# Redesigning a minibinder against a NeuD family sugar O-acyltransferase

The target is a Catonella sugar O-acyltransferase of the sialic acid O-acetyltransferase NeuD family.

Target sequence: MVLGIYGYGGHGLEVEELARVINLKENRWEKIIFVDDAKDKIDNEKIFSFEDIISKYSPKDIEFMTGIGEPVIREKLYNKVKEKDYSFAILVHPSASVAESAILEEGTMVAHNAFVSIKAHLFTNTLVQPMACVHHECSVGRNSVVSTSAVMGGNSSLGYNSFIGLGASVKQGISVGNGSVVGMGAIVIKNVSDRVMVVGNPARAIKMGDLRAF

Starting binder: SEDVGGMTPEQFEAWKQRSTAEFEASLAELKEEQGDGANQFISIARSMHARMLATHQVEFDMQQAENREAEARQ

Co-folded model of the target and the binder:
Amino acid sequence: MVLGIYGYGGHGLEVEELARVINLKENRWEKIIFVDDAKDKIDNEKIFSFEDIISKYSPKDIEFMTGIGEPVIREKLYNKVKEKDYSFAILVHPSASVAESAILEEGTMVAHNAFVSIKAHLFTNTLVQPMACVHHECSVGRNSVVSTSAVMGGNSSLGYNSFIGLGASVKQGISVGNGSVVGMGAIVIKNVSDRVMVVGNPARAIKMGDLRAF
Amino acid sequence: SEDVGGMTPEQFEAWKQRSTAEFEASLAELKEEQGDGANQFISIARSMHARMLATHQVEFDMQQAENREAEARQ
């Protein structure tokens, strides 16, 4: 089995490191490669175009992981891979604490020292970054990112294509809508509508015009 | 989630300008309401908005590259 990390850059390198740590314990992949379609990144040694990779490997020979930390780009890459009937891995760092009853869907990544609690549900292509806490019965919508040291209180939810910034906290039972952004360090004590940025303590909405979340 | 992918370069630039204008108007309202107490929130919001614009630029660039690739295959 080959692992293809789609997106070469800072986050992609972190995905590679996590994958290599897993591989030391589980021997899951004979090869780890990068996939990127940016012409200036392709070197045909370590970084290959998506077209080249699907010409070399059938769906049974390779699985992917998104190497980009922005939900909109994660969605685009996820859909491109699934459109060709390829699969995504599930990556859980050995130091993460993931409850047996938690549900992790295809393409999820749980980074080192993260905590994913009882009956939490990580939908497709979600990213839980280092030291983040996803408490009991939380849901994290597809393509969404829970950043380093962020905390989702029990029974809270994050919509699809949404982003919780570094060190932010979401009060138990609170919902954060689709395509929304919780700014770094924000303290969210009220529900957040779709396509809204909130910042501060307590968090307050900032209008972004036509902008979707990133 | 799909607004940027179908834009022309001119539409994309106009969209970025509208987004920035509305965003800055929101920050001005927050500053008027809270005075200097808003400054740290404004700083964080600006950093996030800049990152969002950069992300959508990447998304737009990826779509333009895919369009050129599709045309070249014909």

All structures and binding effects here are computed, and none is measured.

## H49F

H49F, in the binder's second helix, is predicted to improve binding. Histidine only grazes target M197 and L211, whereas phenylalanine packs against L211. A nonpolar ring probably suits this greasy spot better, and the change is kept.

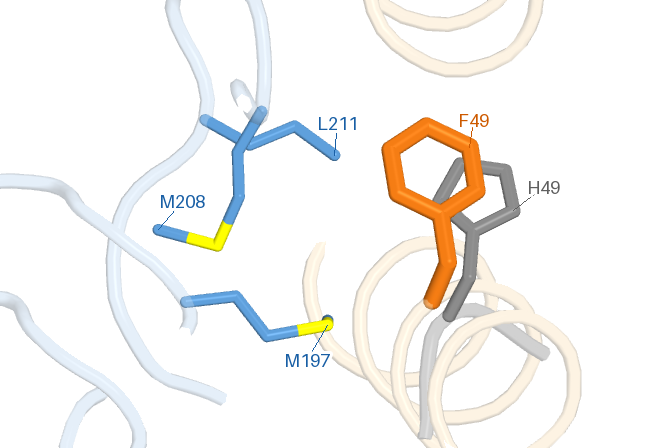
H49F beside target M197, M208 and L211, with the old side chain gray, the new one orange and target residues blue. Each close-up shows one of several predicted models, with close polar atoms joined by dashes; the text follows the consensus of the predictions, so the two can differ.

## H56N

H56N is predicted to impair binding relative to the H49F design. The histidine, also in helix 2, rests against target V72, L211 and R212. The smaller asparagine leaves V72 and hardly reaches the others, so lost packing is the likely cost.

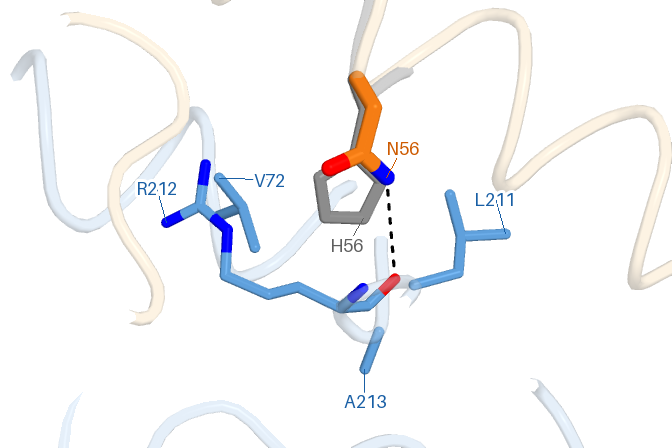
H56N with target V72, L211, R212 and A213.

## E2V, Q11E and H56N

Combining E2V, Q11E and H56N is predicted to diminish binding. Binder V2, in the N-terminal loop, gains contact with target D210, while position 11 stays off the interface. N56 now touches target L211 and hydrogen-bonds to the R212 backbone, but still misses V72. Binder R18 also loses its salt bridge to target D210.

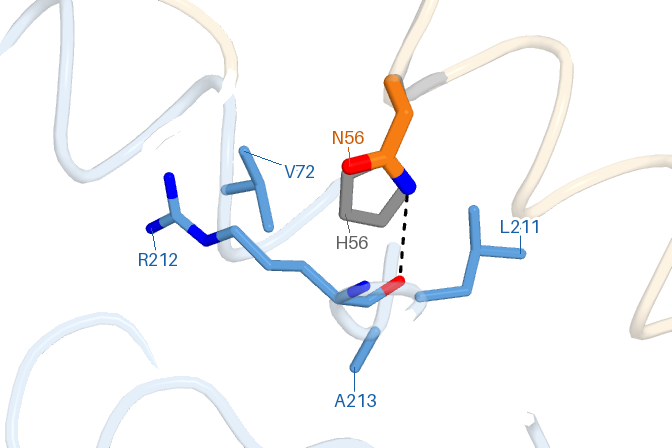
H56N near target V72, L211, R212 and A213.

## Q63G

Q63G is predicted to impair binding. Glycine cannot make the glutamine's hydrogen bond to target K76, and binder E66 loses its salt bridge to the same lysine. Glycine also tends to destabilize helices, which may add to the cost.

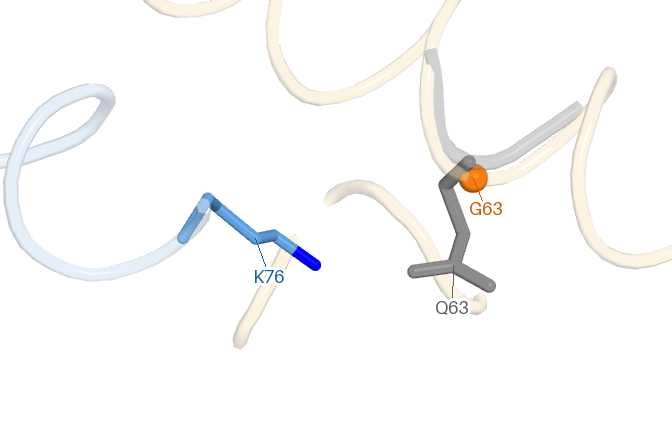
Q63G and target K76.

## W15A, H56N and E69Q

Together, W15A, H56N and E69Q are predicted to boost binding. In helix 1, alanine keeps the tryptophan's contact with target L211 but gives up D210. N56 again exchanges some packing for a hydrogen bond to the target R212 backbone, and position 69 has no lasting contact either way.

Since H56N alone fares worse, the gain presumably depends on one or both companions, though the contacts do not show how. All three changes carry forward.

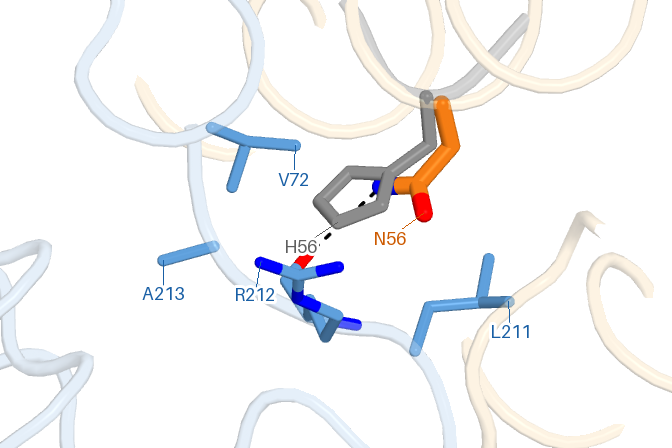
H56N alongside target V72, L211, R212 and A213.

## F41Y and T55K

The pair F41Y and T55K is predicted to impair binding severely. Both lie in helix 2, where Y41 adds target V199 to the existing G200 contact. K55 forms a salt bridge with target E70 but abandons the threonine's packing on I73 and F214. A long, charged side chain may fit this partly hydrophobic site poorly, although the tyrosine could share the blame.

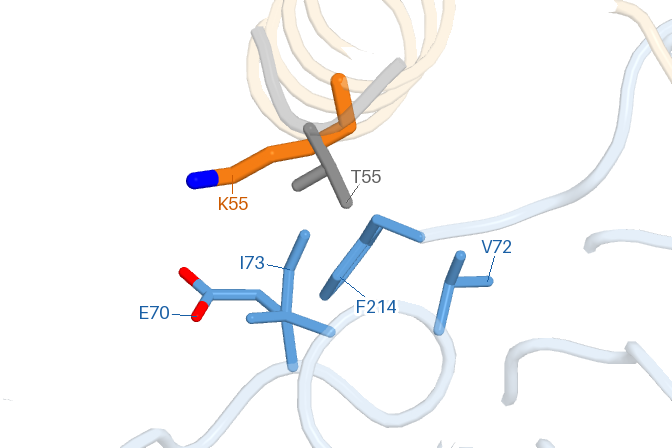
T55K with target E70, V72, I73 and F214.

## Q34M and F41D

Q34M with F41D is predicted to improve binding. At the end of helix 1, methionine lies against target R204, which glutamine scarcely reaches. Position 41 shifts its contact from target G200 to V199, and binder R73 gains a salt bridge to target E51.

Methionine may suit the arginine's hydrocarbon stem, but neither change is tested alone. This variant becomes the best design so far.

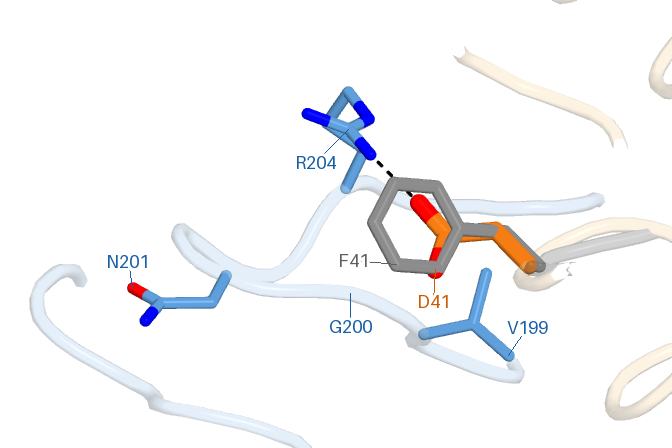
F41D among target V199, G200, N201 and R204.

## V4I, T55V and E59D

V4I, T55V and E59D leave predicted binding about the same. Binder position 4 loses a marginal contact with target L211. V55, shaped much like threonine, keeps its packing on target E70, V72, I73 and F214. The shorter D59 trades a salt bridge with target R212 for one with K76, perhaps an even exchange. The changes are not kept.

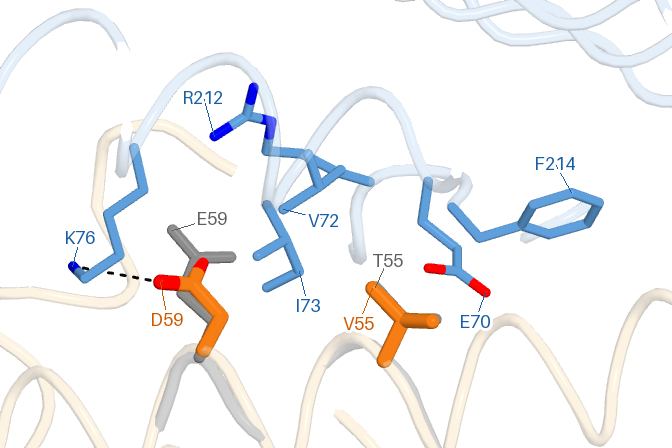
T55V and E59D with target E70, V72, I73, K76, R212 and F214.

## Q17A

Predicted binding is essentially unchanged by Q17A. Neither side chain at this helix 1 position holds a contact with the target, and Q17 stays.

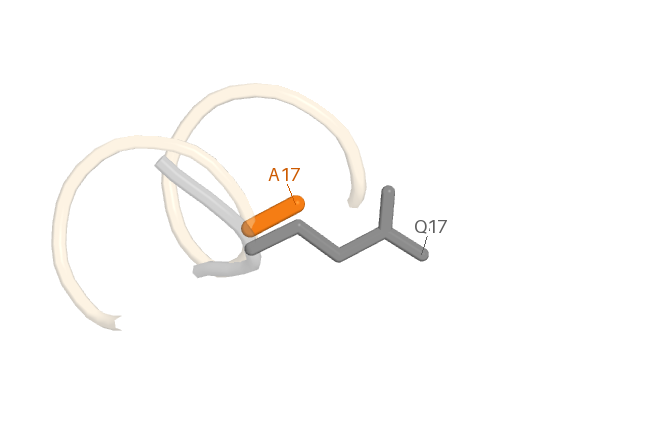
Q17A, with no target residue near enough to draw.

## E2D, L27Y and D41N

The variant carrying E2D, L27Y and D41N is predicted to diminish binding. Binder D2 preserves the salt bridge to target R195, and N41 still touches target V199. The clearest loss is in helix 1, where leucine packs on target I206 and the bulkier tyrosine does not. That is a plausible cause, though removing the charge at 41 may also matter.

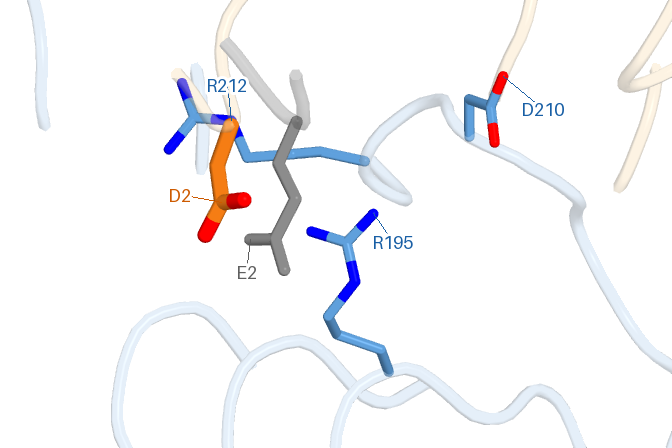
E2D near target R195, D210 and R212.

## A15F and T55V

A15F plus T55V is predicted to impair binding. V55 again retains the threonine's contacts. F15 reaches target D210 as well as L211, but its binder neighbours lose ground: K16 leaves L211, R18 loses its salt bridge to D210, and S19 its hydrogen bond to the M208 backbone. The large ring may be crowding this target loop.

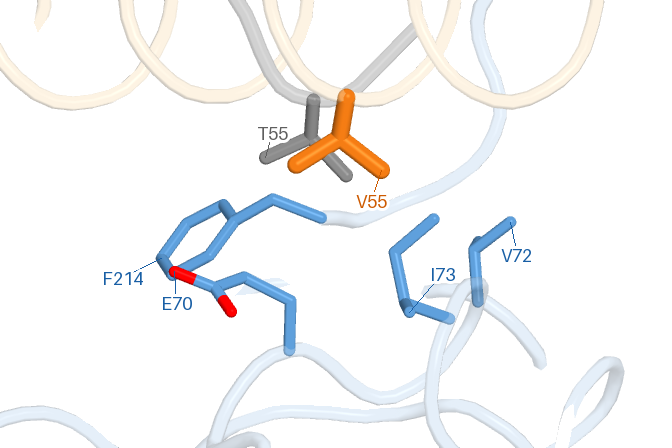
T55V beside target E70, V72, I73 and F214.

## F60H

F60H has no clear effect on predicted binding. Neither ring at this helix 2 position engages the target, and the best design so far stands.

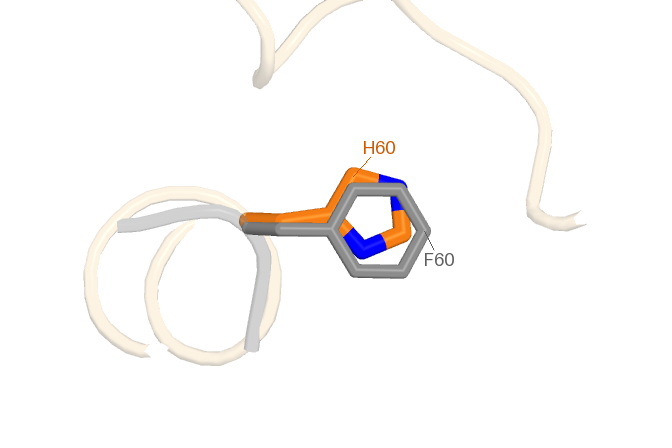
F60H, with no target residue within drawing range.

## A45V and R51Q

A45V and R51Q together are predicted to diminish binding sharply. In helix 2, V45 gains packing on target V199 and I206, while binder L27 loses I206. R51 forms a salt bridge with target E70 and lies against F163 and F214, whereas glutamine keeps only F214. Losing the arginine's charge and reach is the likelier cause, but crowding by valine cannot be excluded.

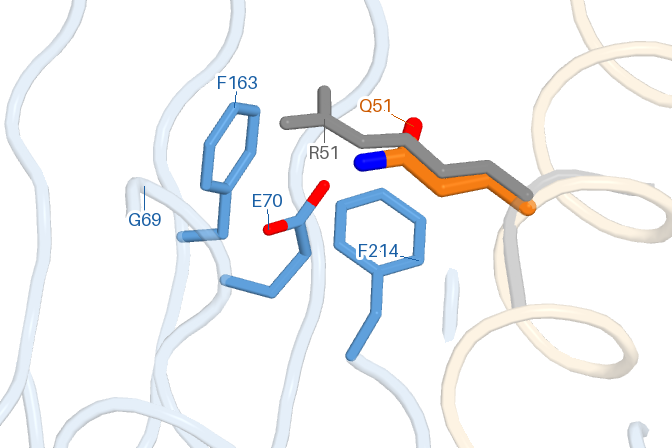
R51Q with target G69, E70, F163 and F214.

## M34W, T55A and E59K

With M34W, T55A and E59K, predicted binding holds roughly steady. Binder W34 still rests on target R204, and A55 keeps target E70 and I73 but loses V72 and F214. K59 sits near the like charge of target R212, yet pairs with E75 and packs on V72 and K76. Gains and losses may cancel, and the variant is set aside.

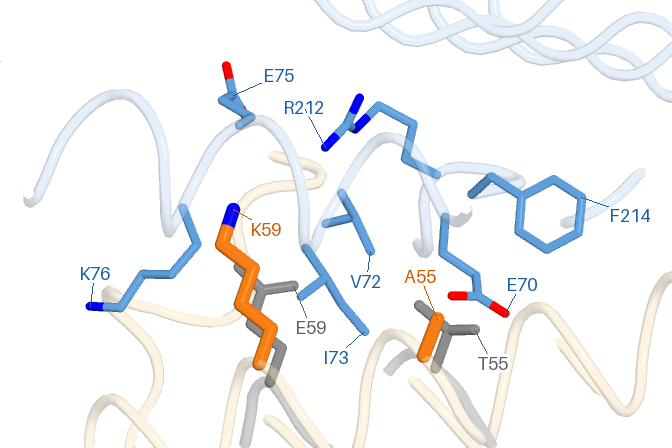
T55A and E59K among target E70, V72, I73, E75, K76, R212 and F214.

## K16W, S26Q and T55L

K16W, S26Q and T55L are jointly predicted to impair binding. Binder Q26 preserves the serine's hydrogen bond to the target K207 backbone, but L55 loses target V72. W16 only brushes target L211, where lysine packs, and binder A15 and S19 also lose contacts with L211. Extra bulk may again be unsettling helix 1 against this loop.

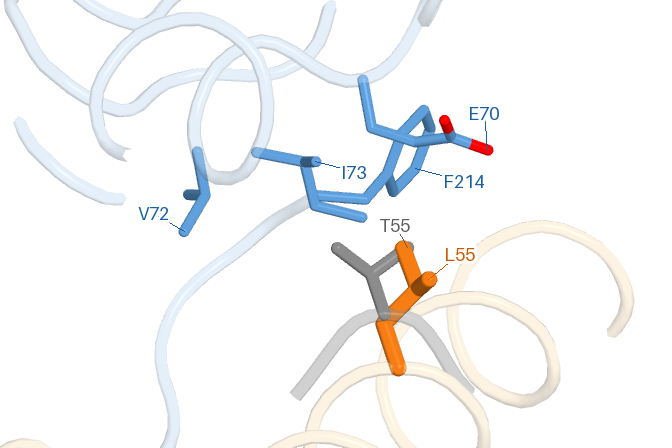
T55L with target E70, V72, I73 and F214.

## R68E

R68E makes little difference to predicted binding and is not adopted. This position, late in helix 2, has no stable target contact with either charge.

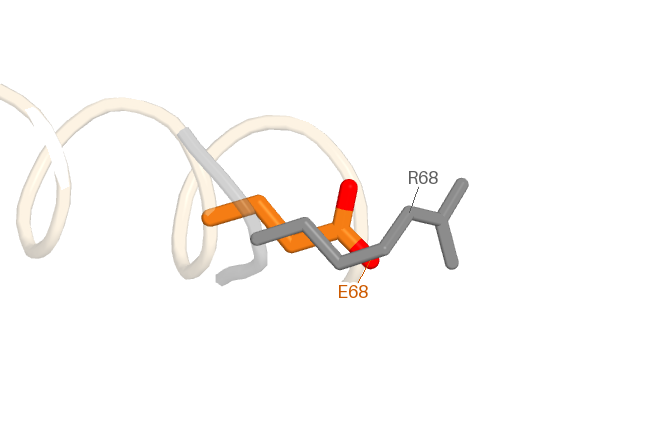
R68E, with no target residue close enough to show.

## E2V and N67D

Predicted binding stays level with E2V and N67D, so neither is kept. Binder V2 gives up the salt bridge to target R195 and touches D210 instead, while position 67 remains off the interface. That salt bridge appears dispensable, perhaps because binder S1 takes up contacts with target R195 and R212.

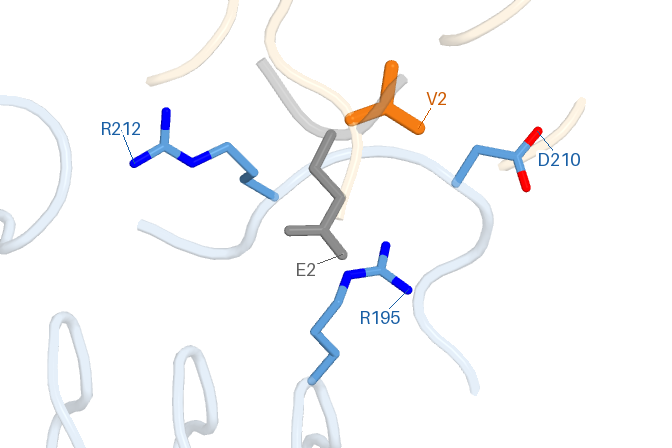
E2V beside target R195, D210 and R212.

## E22L, A45E and N56Q

E22L, A45E and N56Q are predicted to impair binding drastically. The variant has no reliable modelled placement, so its contacts cannot be read. Leucine cannot reproduce binder E22's side-chain hydrogen bond to the target G209 backbone. E45 would put a charge near hydrophobic target M197 and V199, and Q56 may be too long for the bond to the target R212 backbone. Any of these could contribute.

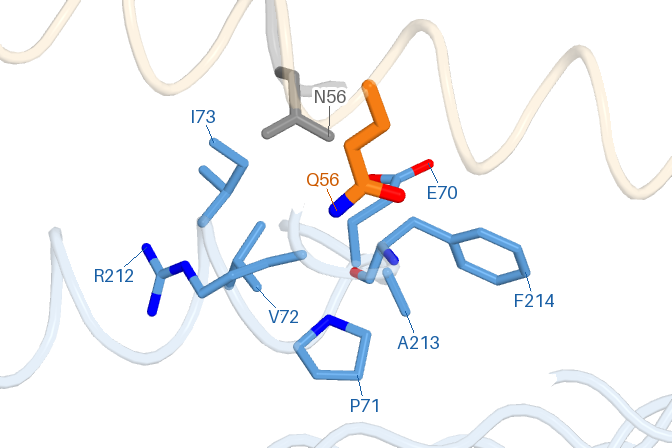
N56Q, laid onto the earlier design's pose, with target E70, P71, V72, I73, R212, A213 and F214.

## The resulting design

The best design overall carries W15A, Q34M, F41D, H49F, H56N and E69Q. It is predicted to bind far better than the starting binder, with a confidently modelled interface.

Final binder: SEDVGGMTPEQFEAAKQRSTAEFEASLAELKEEMGDGANQDISIARSMFARMLATNQVEFDMQQAENRQAEARQ

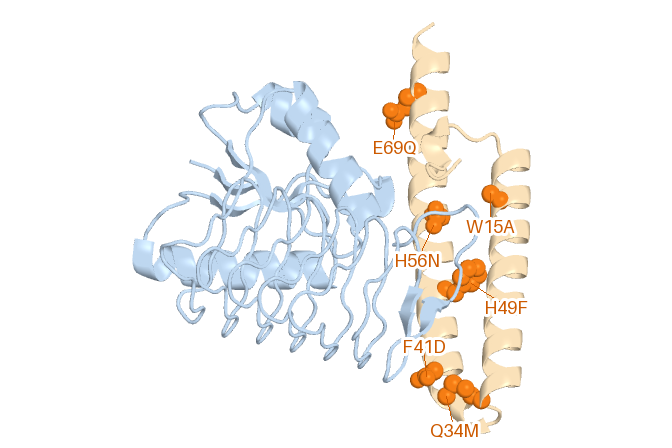
The final complex, with the target pale blue, the binder pale orange and the changed side chains as orange spheres.

## What this target wants from a binder

The predictions favor a binder that grips the target's C-terminal stretch, from M197 to F214, with both nonpolar packing and hydrogen bonds to its backbone. Binder F23 and L27 cover target I206, while M48 and M52 lie against the region around M197 and L211. Short or slender polar side chains at binder S19, E22, S26 and N56 supply the hydrogen bonds. Phenylalanine is preferred over histidine at 49, whereas N56 appears only in a favorable combination and is unfavorable alone.

Along the rest of helix 2, the predictions favor arginine at 51 facing target E70, a compact residue at 55 against target I73, and glutamine over glycine at 63. Binder position 59 accepts either charge in the combinations tried, and 17, 60, 67 and 68 tolerate their substitutions.

The main things to avoid are bulky aromatics at binder 15, 16 and 27, lysine at 55, loss of R51 and larger side chains at 45. Each of these cautions comes from variants with several changes, so they are less certain than the single-change predictions.